# Tuning an antibody Fv against a DUF305 domain-containing protein

The target is a DUF305 domain-containing protein from Actinomycetota.

Target sequence (possibly a single domain; residues take no prefix): MASHLAGNPSAMLAVIADHLERYHEQIGDMVPHYQHDDQGDMINALVEAERSLRTAARLVRKASKTATPRH

Starting Fv (heavy H: and light L:, each numbered sequentially): VH: EVQLVESGGGVVQPGGSLRLSCAASGFTFSSYNMHWVRQAPGKGLEWVSVILGGSGDTYYADSVKGRFSISRDDSKNSLYLQMNSLRTEDTALYYCAKIEYHYDSEEHYWYLYIDVWGQGTTVTVSS VL: QSVLTQPPSASGTPGQRVTISCSGSSSNIEDGGANWYQQLPGTAPKLLIYSNNKRPSGVPDRFSGSKSGTSASLAISGLQSEDEADYYCAAFDGIFIAVFGGGTKLTVL

Predicted complex (target, then binder):
């Protein structure tokens, strides 16, 4: 059961991490569209963006898990 | 079959210059990021530089910044390393290396790895 | 000084299982995964394991890889005399910079 997000920073951070994970998966799924046309610039940009989002998701989820319970 | 063949190594004095070449075949060279990796005698692998496919953007290890310049000529399927202000610690076998991408469908994520290495060309810097 | 940390040596007898550890960081192994290269004496490195645990065609299934957090491991089961080589773990820091371990010299006794 979801907590009230405004009063629960750990739950808010977990939701943000879930969104970031979904976004990197969506970007990763776009890479094959460019593999047939010698578009190394686009492939490098999309893979870099995917990696950055995965890193951000991991960091936000770590913060969610280490957050002190509110009083 | 993917092949990478390095050349241009030799013996130079400290402060000298050399230009290494790598001839590539068996893949669409212009689409791939290309690397130089070196191995000093009896030592491990050390990354030197990369040049990106497409944009041609370059990145360097701190130990070679300002002294080495990586370049490519896609019309000749060739990768180059211009090495200036050489030092004795630059003595090594220099490898040309190609990256490849792998999509992991379970993680929905792209991984990178070096899939092919050349045999290397030897650079010796000694007085 | 290698960016990734490996033991400098490992050993085993034919038929045994040997593991080689690799310690990295969040910016390389954790986020980018781990790759392994075999280097036979006098030869160029050869891809052994990619993307944590994948084997290229021609690599026997007695070679396996794994990753946990910032660390990776290469396992060799059914050790054979021809497995005597140097083994390097590798990763990408970001997507442009390759980083390597210092290498592990495997001796088959």
């Amino acid at each position: 059961m979801a907590s009230h997000l405004a009063g629960n920073p750990s739950a808010m951070l977990a939701v943000i991490a879930d969104h970031l994970e979904r976004y990197h998966e969506q970007i990763g799924d776009m890479v094959p569209h460019y593999q047939h046309d010698d578009q190394g610039d686009m492939i490098n940009a999309l893979v870099e963006a995917e990696r950055s989002l995965r890193t951000a998701a991991r960091l936000v989820r770590k913060a969610s898990k280490t957050a002190t319970p509110r009083h | 079959e993917v092949q990478l063949v390095e050349s241009g190594g030799g013996v130079v004095q400290p402060g000298g210059s050399l230009r290494l070449s790598c001839a590539a075949s068996g893949f669409t060279f212009s689409s791939y990021n290309m690397h130089w990796v070196r191995q000093a005698p009896g030592k491990g692998l050390e990354w030197v530089s990369v040049i990106l496919g497409g944009s041609g953007d370059t990145y360097y290890a701190d130990s070679v910044k300002g002294r080495f310049s990586i370049s490519r000529d896609d019309s000749k399927n060739s990768l180059y390393l211009q090495m200036n202000s050489l030092r004795t610690e630059d003595t090594a076998l220099y490898y040309c290396a190609k990256i490849e991408y792998h999509y992991d469908s379970e993680e929905h994520y792209w991984y990178l790895y070096i899939d092919v290495w050349g045999q290397g060309t030897t650079v010796t810097v000694s007085s | 000084q290698s960016v990734l940390t490996q033991p400098p040596s490992a050993s085993g007898t034919p038929g045994q299982r040997v593991t080689i550890s690799c310690s990295g960081s969040s910016s390389n192994i954790e986020d980018g995964g781990a790759n392994w290269y075999q280097q036979l004496p006098g030869t160029a490195p050869k891809l052994l394991i990619y993307s944590n645990n994948k084997r290229p065609s021609g690599v026997p299934d007695r070679f396996s890889g794994s990753k946990s957090g910032t660390s990776a491991s290469l396992a060799i089961s059914g050790l054979q005399s021809e497995d005597e080589a140097d083994y390097y773990c590798a990763a990408f820091d970001g997507i442009f910079i390759a980083v390597f371990g210092g290498g592990t010299k495997l001796t088959v006794l």

Every structure and binding effect here is computed rather than measured.

## Step 1. H: E to T at position 107, Y to D at position 109; L: G to F at position 94

H:E107 forms a salt bridge with R54, H:Y109 lies against E50, R51 and R54, and the L:G94 backbone hydrogen-bonds to R51. What follows from swapping all three?

Prediction: The modelled interaction gets weaker, so the starting design remains the reference. H:D109 pairs with R54 but sits near E50, H:T107 only grazes H24, and L:F94 has no stable contact. Charge repulsion and lost bonds may both contribute.

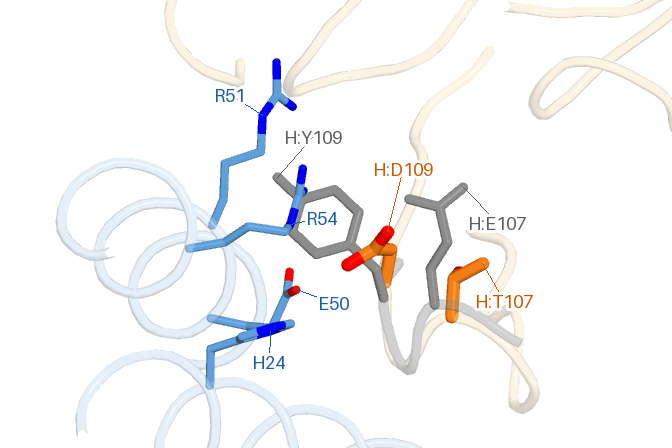
H: Y to D at position 109 and E to T at position 107, old side chains gray and new orange, with target H24, E50, R51 and R54 blue. Each close-up shows one of several predicted models, with close polar atoms joined by dashes; the discussion ignores those that don't recur across predictions.

## Step 2. H: G to P at position 53; L: S to G at position 26, F to Y at position 96

The H:G53 backbone bonds to N44, L:S26 brushes R58, and L:F96 rests on N44 and E48. How do these swaps fare?

Prediction: They are computed to be favorable, giving a new reference. H:P53 meets G40, the L:G26 backbone bonds to R58, and L:Y96 hydrogen-bonds to E48. A hydroxyl suits that carboxylate, though no swap can be credited alone.

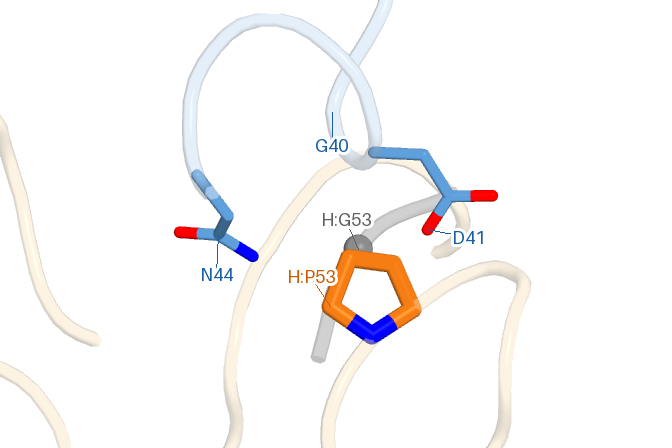
H: G to P at position 53, with target G40, D41 and N44.

## Step 3. H: Y to N at position 103; L: F to W at position 92

H:Y103 touches G28 and hydrogen-bonds to D29, while the L:F92 backbone bonds to R51. What if the first shrinks and the second grows?

Prediction: The pair is expected to enhance affinity and is carried forward. H:N103 loses its hold and L:W92 keeps the backbone bond. Elsewhere, L:S27 bonds to R51 and H:W110 gains packing against E50, while H:E107 loses its salt bridge. The benefit may be indirect.

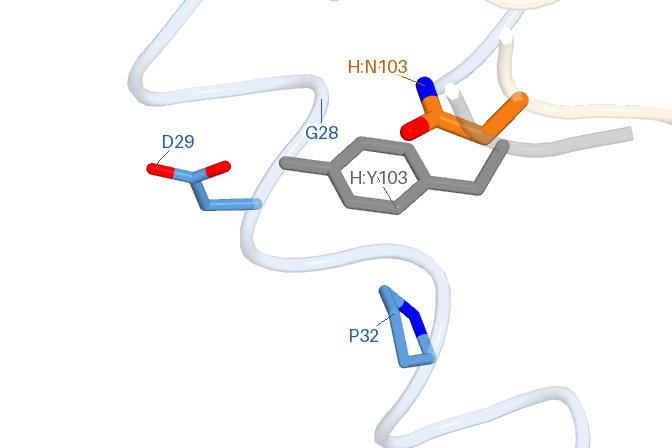
H: Y to N at position 103, with target G28, D29 and P32.

## Step 4. L: E to G at position 30, G to Q at position 94

L:E30 lies against R58 in a salt bridge, and the L:G94 backbone bonds to R51. What comes of removing one side chain and adding another?

Prediction: The modelled interaction gets much weaker, and the reference stands. L:Q94 keeps its bond, but L:G30 and L:G26 both let go of R58. The missing charge pair is a likely cause, although losing glycine's flexibility at 94 could also matter.

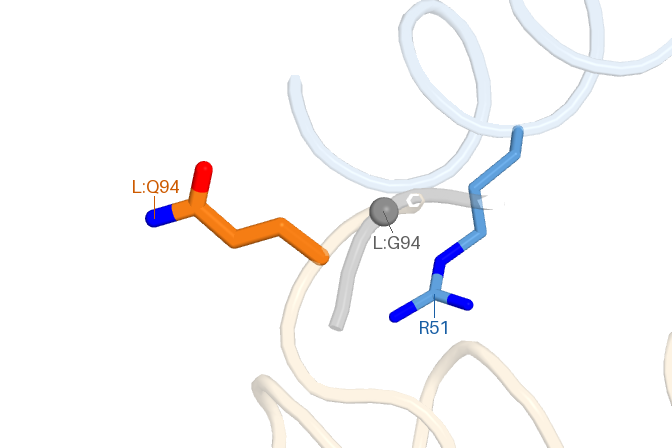
L: G to Q at position 94, with target R51.

## Step 5. H: Y to N at position 111; L: G to K at position 26

H:Y111 has no lasting target contact in the reference, and the L:G26 backbone bonds to R58. Do asparagine and lysine make a difference?

Prediction: They are predicted to diminish binding and are dropped. H:N111 stays out of contact, while L:K26 leans on R58 without the bond. H:W110 loses E50 and L:S27 loses its R51 bond, so the cost may be spread out.

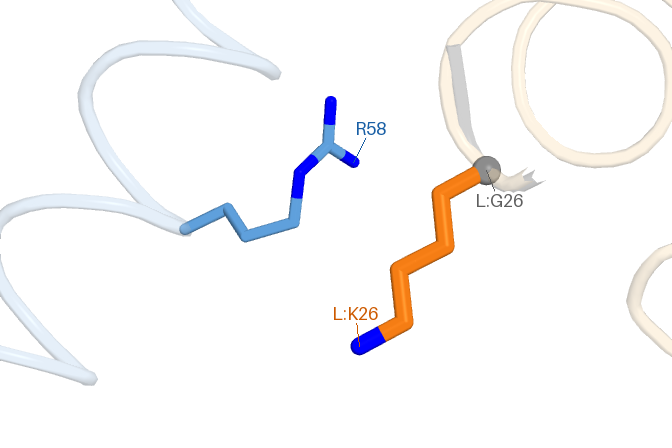
L: G to K at position 26 near target R58, with the old binder overlaid on the new pose.

## Step 6. H: W to A at position 110; L: N to S at position 28

H:W110 covers G28, V31, P32, Q35, V47 and E50, and hydrogen-bonds to the G28 backbone. L:N28 skims R51. How do smaller side chains do?

Prediction: This step is computed to be unfavorable and is set aside. H:A110 reaches only V47 and E50, while L:S28 still skims R51. Uncovering a largely nonpolar patch is the probable cost.

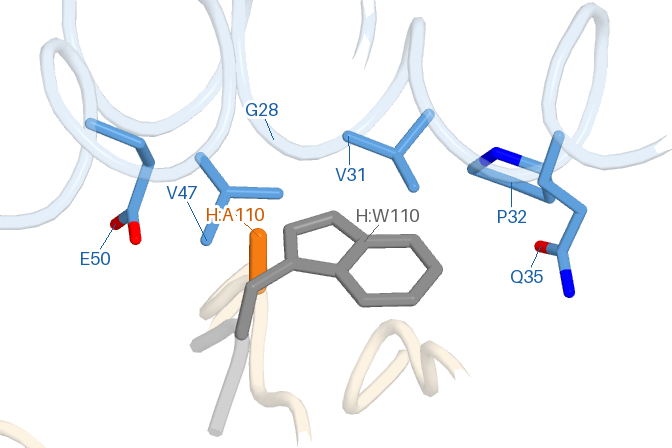
H: W to A at position 110, with target G28, V31, P32, Q35, V47 and E50.

## Step 7. L: N to Y at position 28, G to D at position 32

L:N28 and L:G32 each make glancing contact with R51. What do a ring and a negative charge bring?

Prediction: They are expected to reduce affinity, leaving the reference unchanged. L:D32 forms a salt bridge with R51 and L:Y28 finds no stable partner. Backbone bonds from L:S27 and L:W92 to R51, and from L:G26 to R58, disappear, perhaps outweighing the new bridge.

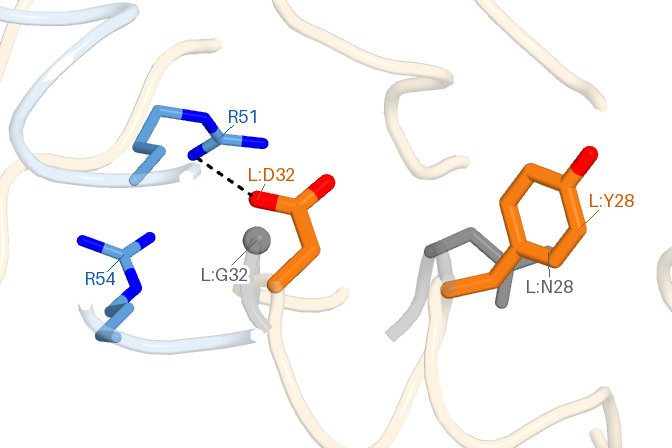
L: G to D at position 32 and N to Y at position 28, with target R51 and R54.

## Step 8. H: W to H at position 110, Y to G at position 111

H:W110 spans the patch around V31 and V47, while H:Y111 makes no regular contact. What happens with a smaller ring followed by glycine?

Prediction: The modelled interaction gets weaker, and neither swap is kept. H:H110 merely brushes E50 and R54, and H:G111 adds no contact. Histidine may be too small and polar here, and glycine may loosen the loop.

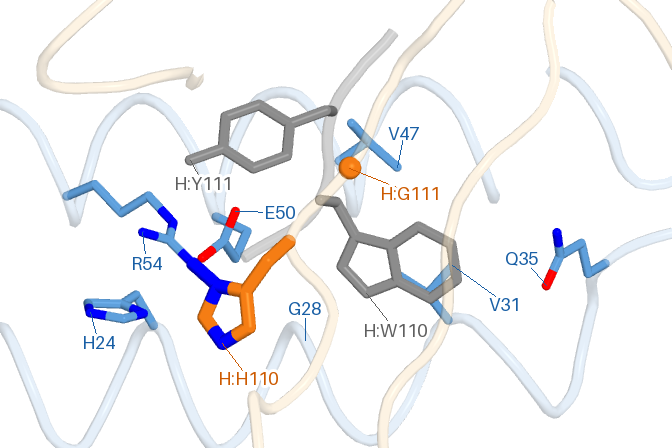
H: W to H at position 110 and Y to G at position 111, with target residues including V31, V47, E50 and R54.

## Step 9. H: Y to Q at position 32, E to S at position 107

H:Y32 has no consistent target contact, and H:E107 now only grazes H24. Do such peripheral swaps matter?

Prediction: They are predicted to boost binding, and this becomes the reference. Neither new residue gains a contact, and L:G26 loses its R58 bond. The contacts do not explain the improvement.

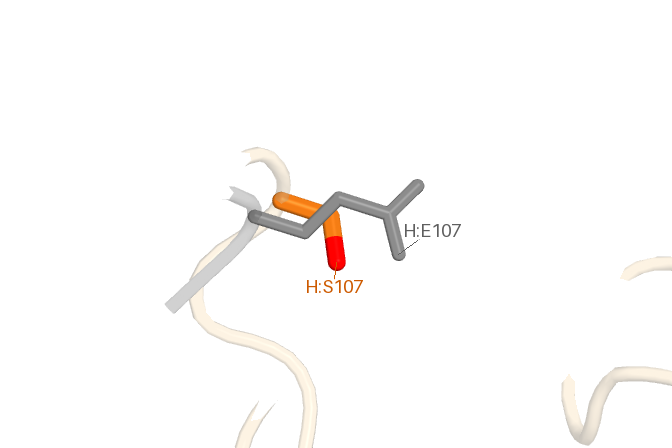
H: E to S at position 107, with no target residue near enough to draw.

## Step 10. H: W to F at position 110; L: D to E at position 93

H:W110 combines broad packing with its G28 bond, and L:D93 lightly touches R51. How do two conservative swaps fare?

Prediction: They are computed to be strongly unfavorable and are discarded. H:F110 retains backbone bonds to E50 and R54 but covers only V31 and V47, while L:E93 still just reaches R51. Phenylalanine lacks tryptophan's breadth and ring NH, which plausibly accounts for part of the loss.

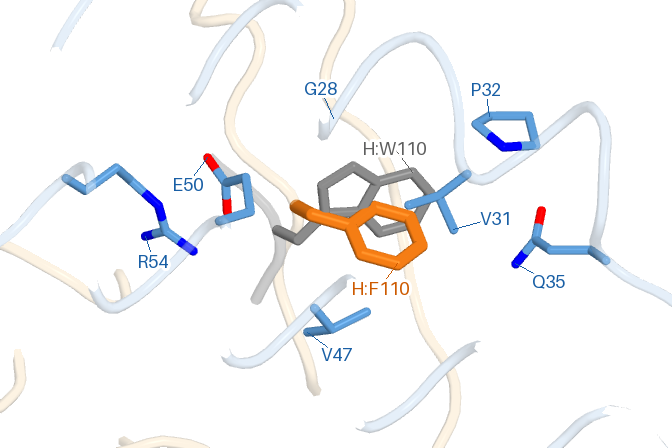
H: W to F at position 110, with target residues including G28, V31, P32, Q35 and V47.

## Step 11. L: G to M at position 26, I to M at position 95

L:G26 now skims R58, and L:I95 nestles against N44, V47 and E48. What does methionine do at both sites?

Prediction: Expected affinity is about the same, so the reference stays. L:M26 rests on R58 and L:M95 keeps the same partners, suggesting that position 95 accepts another nonpolar side chain of similar size.

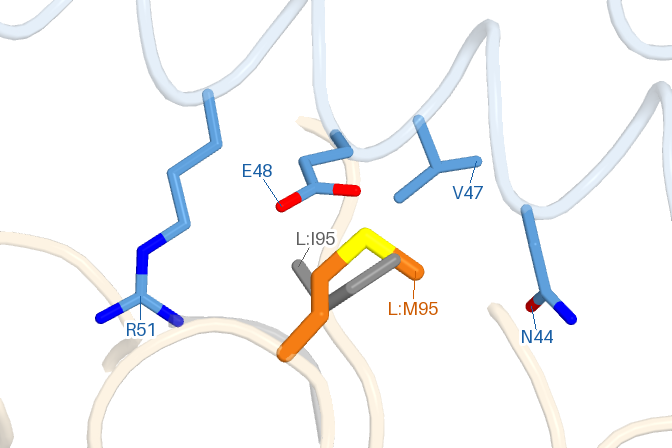
L: I to M at position 95, with target N44, V47, E48 and R51.

## Step 12. H: Y to Q at position 109; L: G to A at position 32, W to F at position 92

H:Y109 lies against H24 and R54, L:G32 grazes R51 and R54, and the L:W92 backbone bonds to R51. Where does this combination lead?

Prediction: It is expected to reduce affinity sharply and is not kept. H:Q109 retains only R54, and neither L:A32 nor L:F92 holds the target. Lost ring packing and a disturbed fit around R51 may share responsibility.

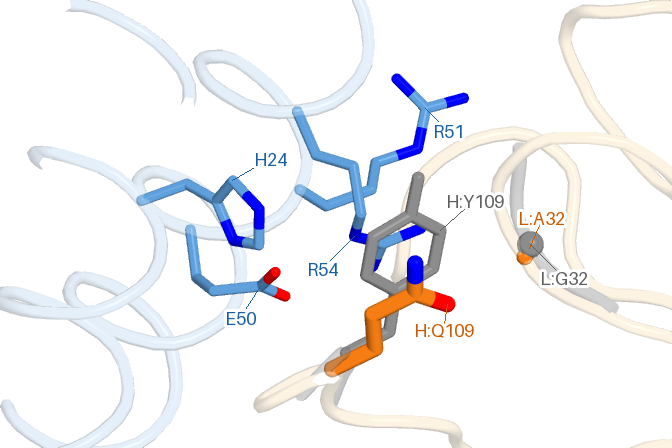
H: Y to Q at position 109 and L: G to A at position 32, with target H24, E50, R51 and R54.

## Step 13. H: S to T at position 31; L: Y to R at position 96

H:S31 touches D38, and L:Y96 covers N44 and E48, hydrogen-bonding to the latter. How do threonine and arginine compare beside these acids?

Prediction: The swaps are predicted to diminish binding, and the reference holds. H:T31 adds a hydrogen bond to D38, and L:R96 forms a salt bridge with E48. These apparently fail to replace the ring's packing, perhaps because polar groups must shed water to pair.

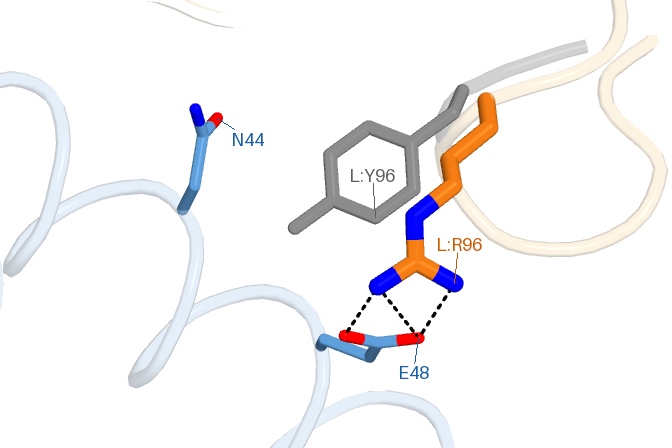
L: Y to R at position 96, with target N44 and E48.

## Step 14. H: P to Q at position 53; L: W to D at position 92

H:P53 sits on G40, and L:W92 bonds to R51 through its backbone. What if both become polar?

Prediction: The modelled interaction gets weaker, so both swaps are dropped. H:Q53 keeps G40 and adds a backbone bond to N44, and L:D92 keeps its bond. However, H:N33 releases N44, and H:T28 and H:S31 leave D38, which may explain the decline.

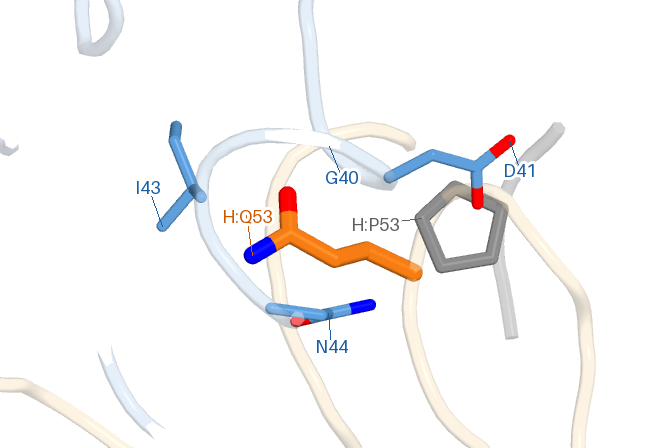
H: P to Q at position 53, with target G40, D41, I43 and N44.

## Step 15. H: P to G at position 53; L: W to F at position 92

Again H:P53 touches G40 and L:W92 bonds to R51. What does restoring their starting residues do?

Prediction: Computed binding is essentially unchanged, and the reference is retained. The H:G53 and L:F92 backbones bond to N44 and R51 respectively. Neither proline nor tryptophan seems essential here, though the two effects could cancel.

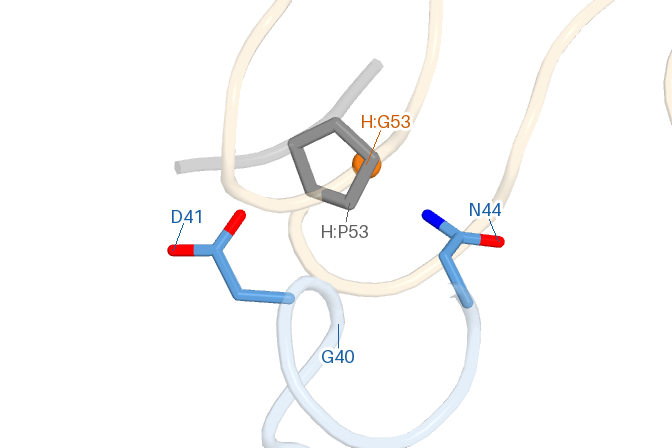
H: P to G at position 53, with target G40, D41 and N44.

## Step 16. H: L to Y at position 52, Y to D at position 101, Y to F at position 109

H:L52 brushes N44, H:Y101 covers I43 and V47 and hydrogen-bonds to N44, and H:Y109 meets H24 and R54. How does this trio of swaps fare?

Prediction: It is computed to be strongly unfavorable and is rejected. The binder cannot be placed reliably, so its new contacts are unknown. A charge beside nonpolar I43 and V47 is one possible cause.

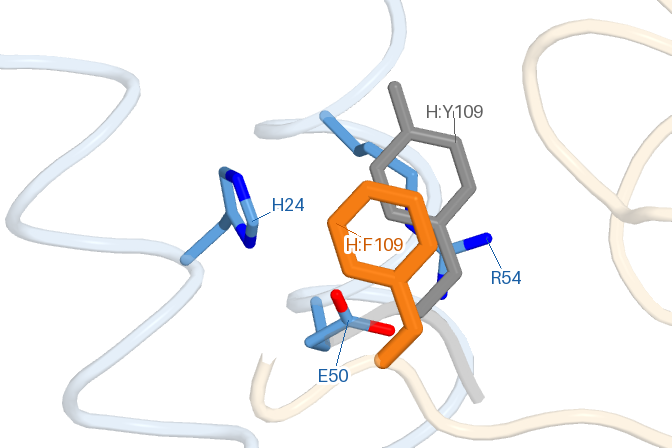
H: Y to F at position 109, with target H24, E50 and R54.

## The resulting design

The best design is the reference from step 9, predicted to bind far better than the start. It carries H:Q32, H:P53, H:N103, H:S107, L:G26, L:W92 and L:Y96 from steps 2, 3 and 9, and its interface is modelled with confidence.

Final sequence: VH: EVQLVESGGGVVQPGGSLRLSCAASGFTFSSQNMHWVRQAPGKGLEWVSVILPGSGDTYYADSVKGRFSISRDDSKNSLYLQMNSLRTEDTALYYCAKIEYHNDSESHYWYLYIDVWGQGTTVTVSS VL: QSVLTQPPSASGTPGQRVTISCSGSGSNIEDGGANWYQQLPGTAPKLLIYSNNKRPSGVPDRFSGSKSGTSASLAISGLQSEDEADYYCAAWDGIYIAVFGGGTKLTVL

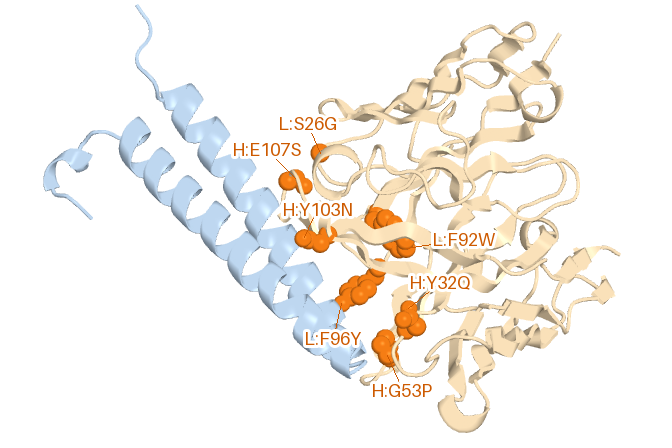
The final complex, target pale blue and binder pale orange, with side chains that differ from the start as orange spheres.

## What this target wants from a binder

Because every step combines swaps, lessons about single positions are inferences. The predictions favor aromatic rings against the target's helices, most clearly tryptophan at H:110, which spans the V31 and V47 patch and bonds to G28. They also favor tyrosines at H:101 over I43 and V47, at H:109 against H24 and R54, and at L:96 beside N44 and E48. L:95 suits a nonpolar isoleucine or methionine.

Around the target's arginines, the favored design pairs acidic L:E30 and L:D31 with R58, and holds R51 through the backbones of L:S27, L:W92 and L:G94.

The predictions argue against shrinking H:W110, removing the charge at L:30, enlarging L:G32 or L:G94, and trading well-packed rings for charged side chains, even when a new salt bridge forms.